Side-chain recognition between a nanobody and a Nif11-like peptide

The target, a putative ribosomally synthesized peptide with a Nif11-like leader from Prolixibacteraceae (possibly a single domain of it), has the sequence MAINDAMKFIRESQKDYELRKQVNQCTPDDLFEKLKALGYEFDQSEFEESINMMHVKCQFEEQANQLMQTDMWFKMLLS

The starting binder is a nanobody of 118 residues: QVQLVETGGGLVQAGGSLRLSCATSGFTLRLYISGWYRQAPGKERELVASIVAKPYTNYADSVKGRFTISRDNAKNTISLEMNSLKPDDTAVYYCNIGQPFDPGENNWGQGTQVTVSS

This is the structural model for those sequences.
């Protein structure tokens, strides 16, 4: 569930404003528990690895920019 | 109501220091990209410094080593410490916040004047 769930979360959060709104309500302490309840089970290191793996596969600047925004957003959620 | 209020500007001699402060309200500051921009007469507004989360900061080349951005999420405050000021730093300084995925939701303060004399 680990890397696959992280990559799924990254793709869906880029497209789904309502998902991002729900996740924005989390505190850093309850973030991963809330994500699990939404169907995404992964830890911080699995998220970071997923970003790196997906970045290597980007063919276009816009794809890379979206990943950078998602990575920044997730760092904010943990801050 | 979302509000951004800059303070701390003024007149200072070259080599001096100023600390700008931006008081924010009406949103959760933690979830925003926060920054300081400046605009001198006849020039385009330019990024001075931005912060996503500590330690993820970015600075214009012209201010690196002299300016420091910081953010206090509990106090809803964004700060810019400016040291070794030069006449070229003279500008109106603006506080800004925006969200990663929604660039059209940027919020700006009214600005504070910084004037550095020779």
């Amino acid at each position: 569930m680990a890397i696959n769930d992280a990559m799924k979360f990254i793709r869906e959060s880029q497209k789904d404003y309502e998902l991002r709104k729900q996740v924005n309500q989390c505190t850093p302490d309850d973030l991963f528990e809330k994500l699990k309840a939404l169907g995404y089970e992964f830890d911080q290191s699995e998220f970071e690895e997923s970003i790196n793996m997906m970045h290597v596969k980007c063919q276009f600047e816009e794809q890379a920019n979206q990943l950078m925004q998602t990575d920044m957003w997730f760092k904010m959620l943990l801050s | 109501q979302v509000q951004l209020v800059e303070t701390g500007g003024g007149l200072v001699q070259a080599g001096g220091s100023l600390r700008l402060s931006c008081a924010t309200s009406g949103f959760t500051l933690r979830l925003y990209i926060s920054g300081w921009y400046r605009q001198a007469p006849g020039k385009e507004r330019e990024l001075v410094a931005s912060i996503v989360a500590k330690p993820y900061t970015n600075y214009a080349d012209s201010v690196k080593g002299r300016f420091t951005i910081s953010r206090d999420n509990a106090k809803n405050t964004i700060s810019l410490e400016m040291n070794s000021l030069k006449p070229d730093d003279t500008a109106v300084y603006y506080c800004n916040i925006g969200q990663p995925f929604d660039p059209g939701e940027n919020n700006w303060g009214q600005g504070t004047q910084v004037t550095v004399s020779s």

The site is largely helical and draws on two stretches of the target, roughly Ser13 to Pro28 and Gln69 to Ser79. In the nanobody's CDR1, Arg30 hydrogen bonds to the target backbone, while Leu31 and Ile33 lie against target Met76. CDR2 contributes Val52 and Tyr56, and CDR3 contributes Pro100 and Phe101. Residues are numbered sequentially along each chain, without an antibody numbering scheme.

All structures and effects on binding described here are computed, and none is measured. Each variant is built on and compared with the template, meaning the best design up to that point.

The mutation L31R is expected to reduce affinity. Binder Leu31 packs against target Asn24 and Met76, whereas the arginine variant cannot be placed on the target with confidence. A long, charged side chain may be a poor substitute for a compact hydrocarbon next to methionine.

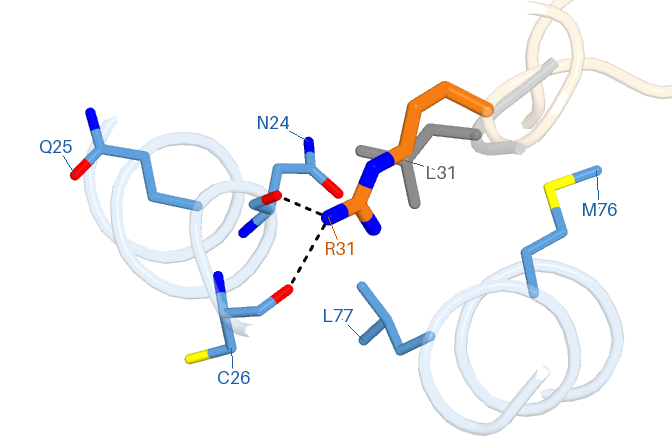
L31R beside target Asn24, Cys26, Met76 and Leu77, with the old side chain gray, the new one orange and target residues blue, as in all the close-ups. Only one of the repeated predictions is pictured each time, with dashes for its possible hydrogen bonds; the text counts only contacts that most of the models share.

With Y32I and F101E together, predicted affinity is lower. Binder Tyr32 only grazes target Met76, but Phe101 rests on Arg20, Gln69, Thr70 and Trp73. No reliable complex emerges for the variant. Exchanging that broad nonpolar surface for a carboxylate is a plausible cause, even with Arg20 nearby, although the two mutations cannot be separated.

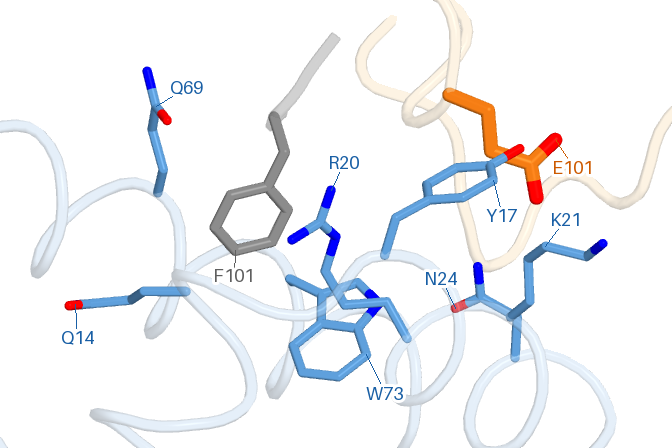
F101E laid onto the template's pose, near target Gln14, Arg20, Gln69 and Trp73.

Y56Q is predicted to be deleterious. The tyrosine in CDR2 lies along target Lys75, and with glutamine the binding mode becomes uncertain. Lysine offers a hydrocarbon stem as well as a charged tip, and a polar amide probably covers that stem less well.

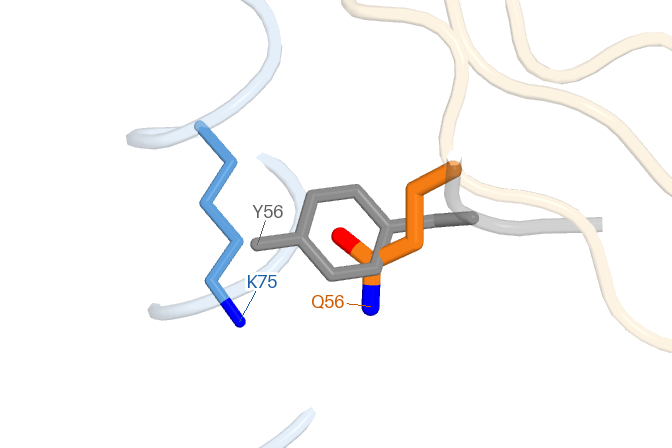
Y56Q next to target Lys75.

Combining V52Y with G98Y is expected to enhance affinity greatly, and this variant becomes the template. Binder Val52 touches target Met72 and Met76; tyrosine keeps both and extends to Lys75. Aromatic rings pair well with methionine sulfur and with the lysine stem. Position 98 in CDR3 has no consistent target contact as either glycine or tyrosine, so the visible gain is at position 52, though this pair alone cannot assign the credit.

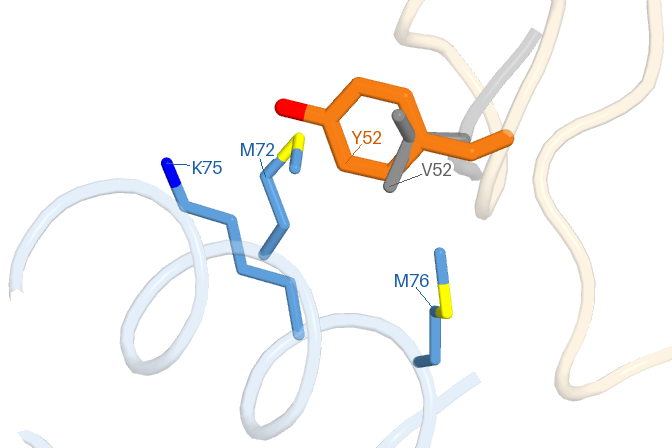
V52Y among target Met72, Lys75 and Met76.

The pair A53G and Q99R is predicted to be neutral, leaving the template unchanged. Binder Ala53 packs on target Met76, while glycine only brushes Lys75, Met76 and Ser79. At position 99, glutamine and arginine both make marginal contact with target Asn24. Unless the effects cancel, neither side chain appears to contribute much here.

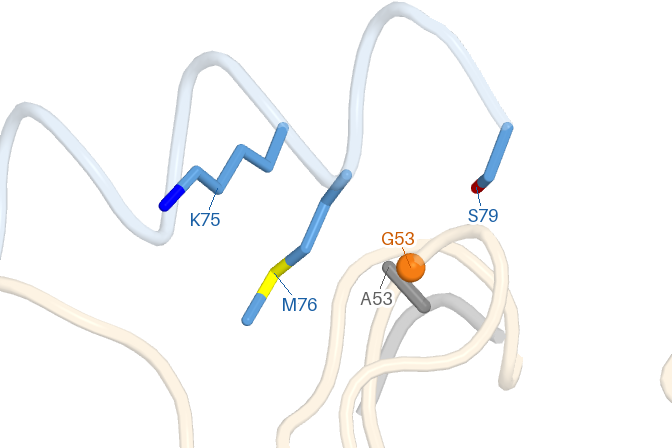
A53G near target Lys75, Met76 and Ser79.

F101M leaves predicted affinity about the same and is not adopted. In this template, binder Phe101 contacts target Gln14, Arg20, Gln69, Thr70 and Trp73, and its backbone hydrogen bonds to Gln69. Methionine, also nonpolar but more flexible, reaches the same residues without that bond. Neighboring binder Asp102 gains packing on Tyr17 and a salt bridge to Arg20, which may offset the loss.

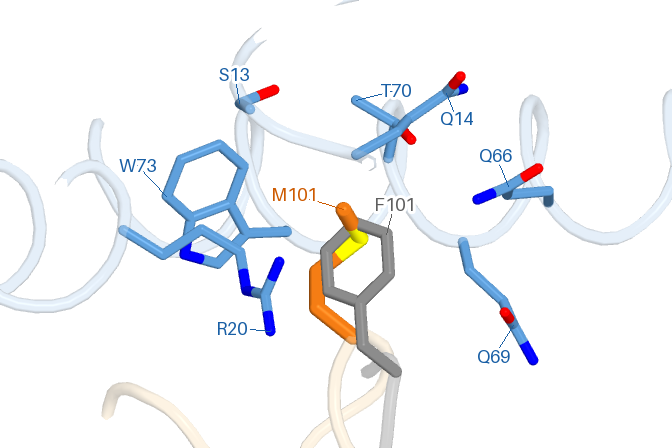
F101M with target Gln14, Arg20, Gln69, Thr70 and Trp73 around it.

For R30I, predicted affinity is far lower. Binder Arg30 hydrogen bonds to the backbone of target Cys26, Met76 and Leu77, linking both stretches of the site, and the isoleucine variant has no dependable pose. A guanidinium group can donate to several carbonyl oxygens at once, such as those left exposed near the end of a helix. Isoleucine has neither the donors nor the reach, which probably explains the size of the effect.

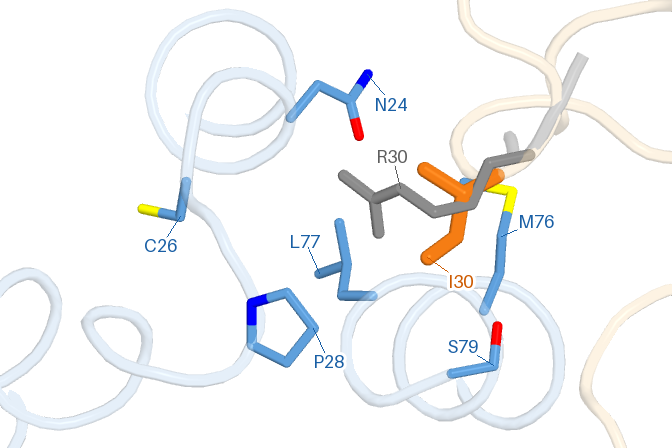
R30I near target Cys26, Met76, Leu77 and Ser79.

Y52V together with A53G is predicted to be strongly deleterious. The pair removes the binder's ring from target Met72, Lys75 and Met76 and its adjacent methyl group from Met76, and the complex is no longer modelled with confidence. Since A53G was tolerated alongside Q99R, the lost tyrosine is the likelier cause, perhaps compounded by a more flexible CDR2.

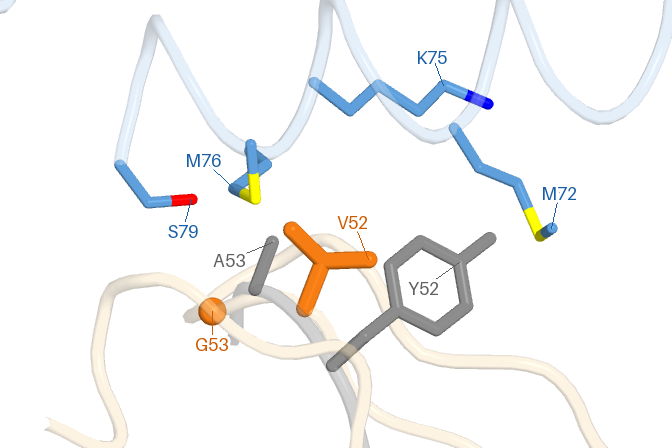
Y52V and A53G facing target Met72, Lys75, Met76 and Ser79.

I33A with F101Y is expected to reduce affinity sharply. Binder Ile33 packs against target Met72 and Met76, and Phe101 covers the patch around Trp73. The variant gives no trustworthy arrangement from which to read new contacts. Alanine could leave a gap beside the methionines, and the added hydroxyl could disturb the fit at 101; either or both may be responsible.

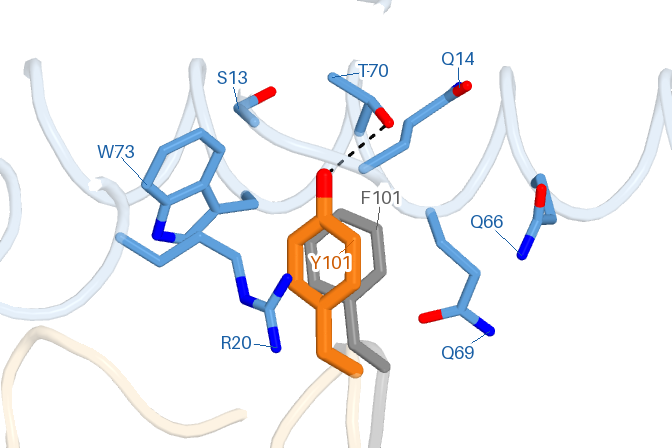
F101Y near target Gln14, Arg20, Gln69, Thr70 and Trp73.

The mutation I33V is predicted to be beneficial and is carried into the template. Shorter by one carbon, the binder's valine retains target Met76 but gives up Met72. The contacts do not explain the gain, though a smaller branched residue might ease crowding near binder Tyr52.

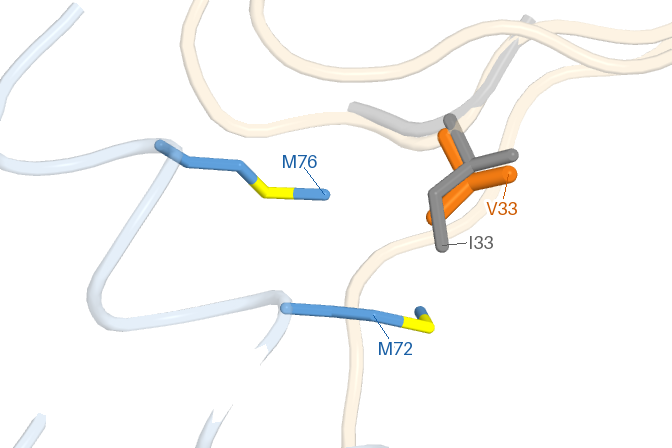
I33V beside target Met72 and Met76.

When Y52V is made alone, predicted affinity is lower. Valine still touches target Met72 and Met76 but falls short of Lys75. The effect spreads to CDR1, where binder Arg30 loses its hydrogen bond to Leu77 and its contact with Ser79, and Leu31 leaves Met76. Because Tyr98 is still present, this comparison isolates a contribution from Tyr52, which seems to help seat the neighboring loop as well.

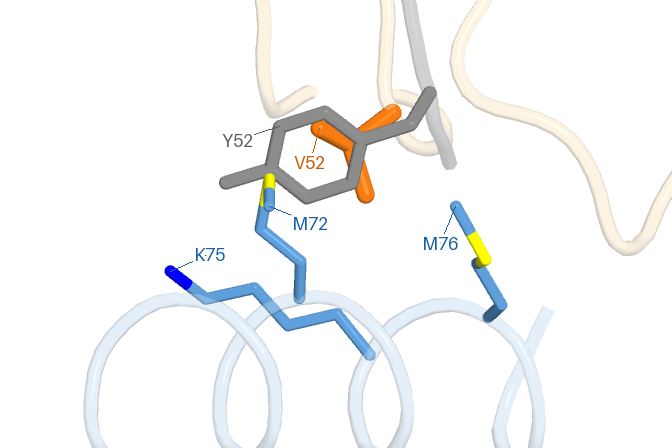
Y52V opposite target Met72, Lys75 and Met76.

On its own, F101Y is expected to reduce affinity. The binder's tyrosine keeps the backbone hydrogen bond to target Gln69 and adds a hydrogen bond to Thr70, but no longer packs on Gln69. A new hydrogen bond need not be a net gain: the hydroxyl must shed water to form it, and may pull the ring from its best position.

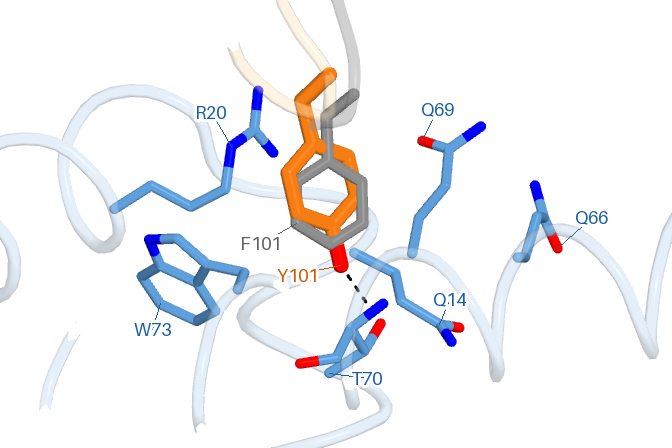
F101Y among target Gln14, Arg20, Gln69, Thr70 and Trp73.

The combination of L31E and Y52H is predicted to be highly deleterious. In the template, both binder residues touch target Met76, with Leu31 also on Asn24 and Tyr52 on Met72 and Lys75. Where the variant would sit is unclear. A carboxylate and a smaller, more polar ring both seem ill suited to the methionine surface, but their shares in the loss are unknown.

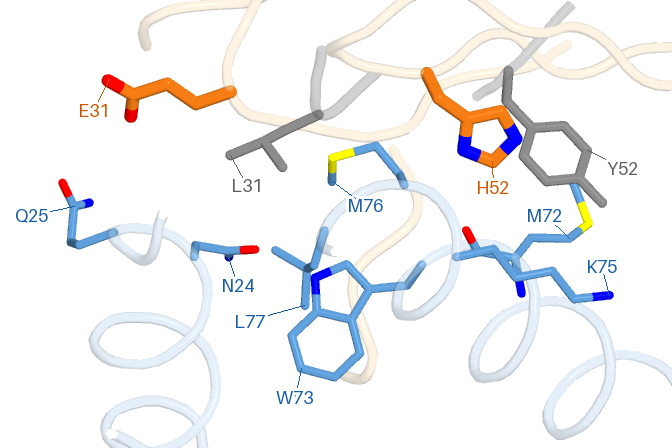
Y52H and L31E near target Asn24, Met72, Lys75 and Met76.

P100S gives a lower predicted affinity. Binder Pro100 packs against target Gln69, Trp73 and Met76, whereas serine contacts only Gln69, hydrogen bonding to its backbone. Binder Val33 also loses Met76, and Phe101 loses its backbone bond to Gln69. Proline probably supplies both nonpolar surface and a fixed CDR3 shape, for which the serine hydroxyl does not compensate.

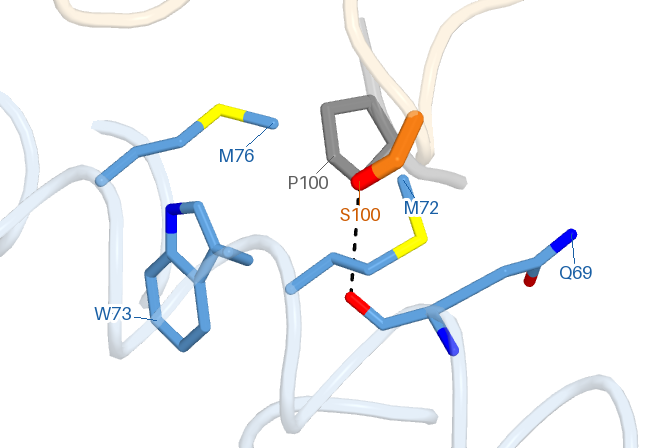
P100S near target Gln69, Met72, Trp73 and Met76.

Y98W is predicted to be neutral, so tyrosine stays. Binder Tyr98 makes only glancing contact with target Met72, and the larger indole packs against it properly. Meanwhile binder Arg30 loses contact with Ser79, so the added surface may be balanced by a small shift elsewhere.

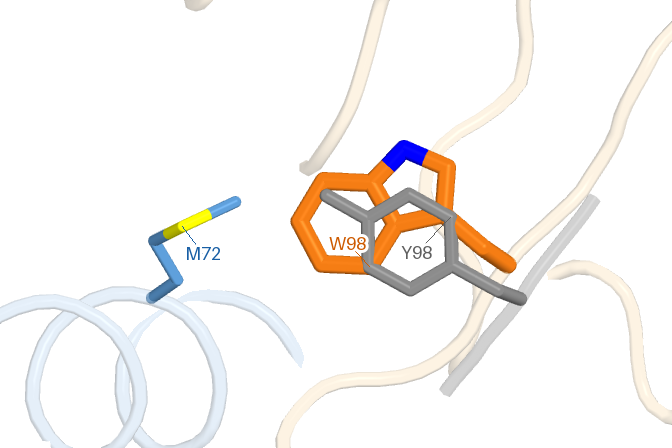
Y98W beside target Met72.

Introducing L31S and Y52W together is expected to reduce affinity. The binder's serine keeps target Asn24 but not Met76, and tryptophan lies on Gln69, Met72 and Trp73, away from Lys75 and Met76. Binder Arg30 trades its backbone hydrogen bonds to Cys26, Met76 and Leu77 for one to Ser79, and now packs on Pro28 and Leu77. The interface appears to slip as Met76 is uncovered, though neither mutation can be blamed individually.

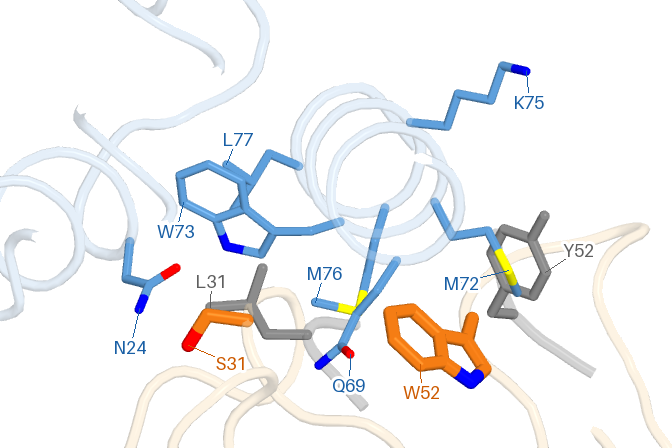
Y52W and L31S with target Asn24, Gln69, Met72, Trp73, Lys75 and Met76.

F101M, made now on the template containing Val33, is predicted to be beneficial and is retained. As before, methionine covers target Gln14, Arg20, Gln69, Thr70 and Trp73 without the backbone bond to Gln69, and binder Asp102 gains a salt bridge to Arg20. The same mutation was predicted to be neutral with Ile33, and these similar contacts do not account for the difference. Its value may depend on the surrounding residues.

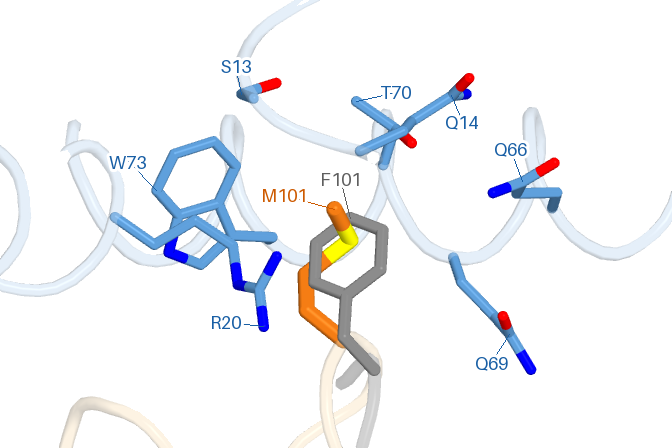
F101M amid target Gln14, Arg20, Gln69, Thr70 and Trp73.

With Y56I and D102E, predicted affinity is higher, and both enter the template. The binder's isoleucine keeps the packing on target Lys75, consistent with a need for nonpolar surface that glutamine did not meet. Glutamate preserves the salt bridge to Arg20 and, being longer than aspartate, also reaches Tyr17. Binder Lys54 gains a hydrogen bond to the backbone of Leu78 and contact with Ser79. Both edges of the interface gain contacts, so the credit cannot be divided.

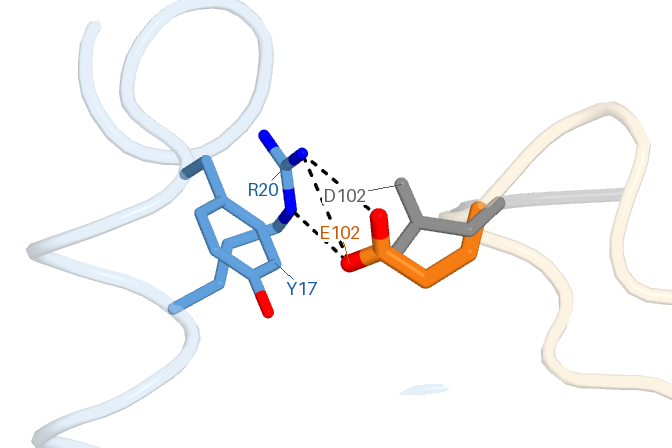
D102E next to target Tyr17 and Arg20.

This template is the best design overall, with a confidently modelled interface and a predicted affinity far above that of the starting nanobody. It carries I33V, V52Y, Y56I, G98Y, F101M and D102E: QVQLVETGGGLVQAGGSLRLSCATSGFTLRLYVSGWYRQAPGKERELVASIYAKPITNYADSVKGRFTISRDNAKNTISLEMNSLKPDDTAVYYCNIYQPMEPGENNWGQGTQVTVSS

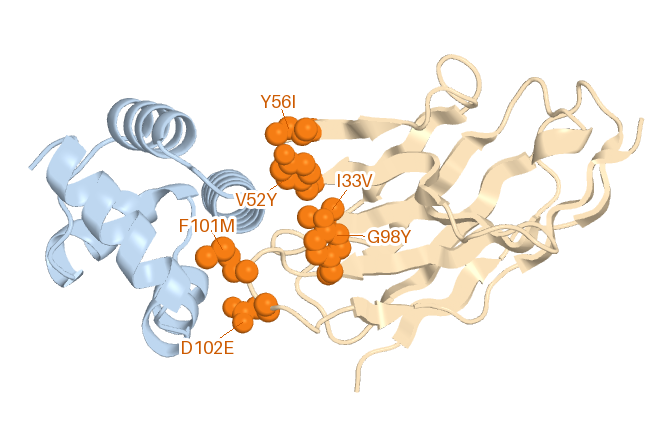
The whole final complex, with the target pale blue, the binder pale orange and the side chains that differ from the start as orange spheres.

For this target, the predictions favor a nonpolar center bordered by specific polar contacts. Target Met72, Lys75 and Met76 are best covered by tyrosine at binder position 52, with proline at 100 also on the methionines and a hydrophobic residue such as isoleucine at 56 along the lysine. Leucine at 31 and valine at 33 are favored nearby, although neither packs on Met76 in the final model. The patch around target Trp73 suits a nonpolar residue at 101, with methionine matching or exceeding phenylalanine. At one edge, binder Arg30 should be kept for its hydrogen bonds to the target backbone; at the other, an acidic residue at 102 pairs with target Arg20. Positions 98 and 99 appear more tolerant.

The predictions disfavor removing the arginine at 30, shrinking 52 to valine, placing a charge at 31, and putting glutamine at 56, serine at 100 or tyrosine at 101. Alanine at 33, glutamate at 101 and histidine or tryptophan at 52 are suspect too, but appear only in paired mutations. In these models, an extra hydrogen bond does not repay the loss of close nonpolar packing.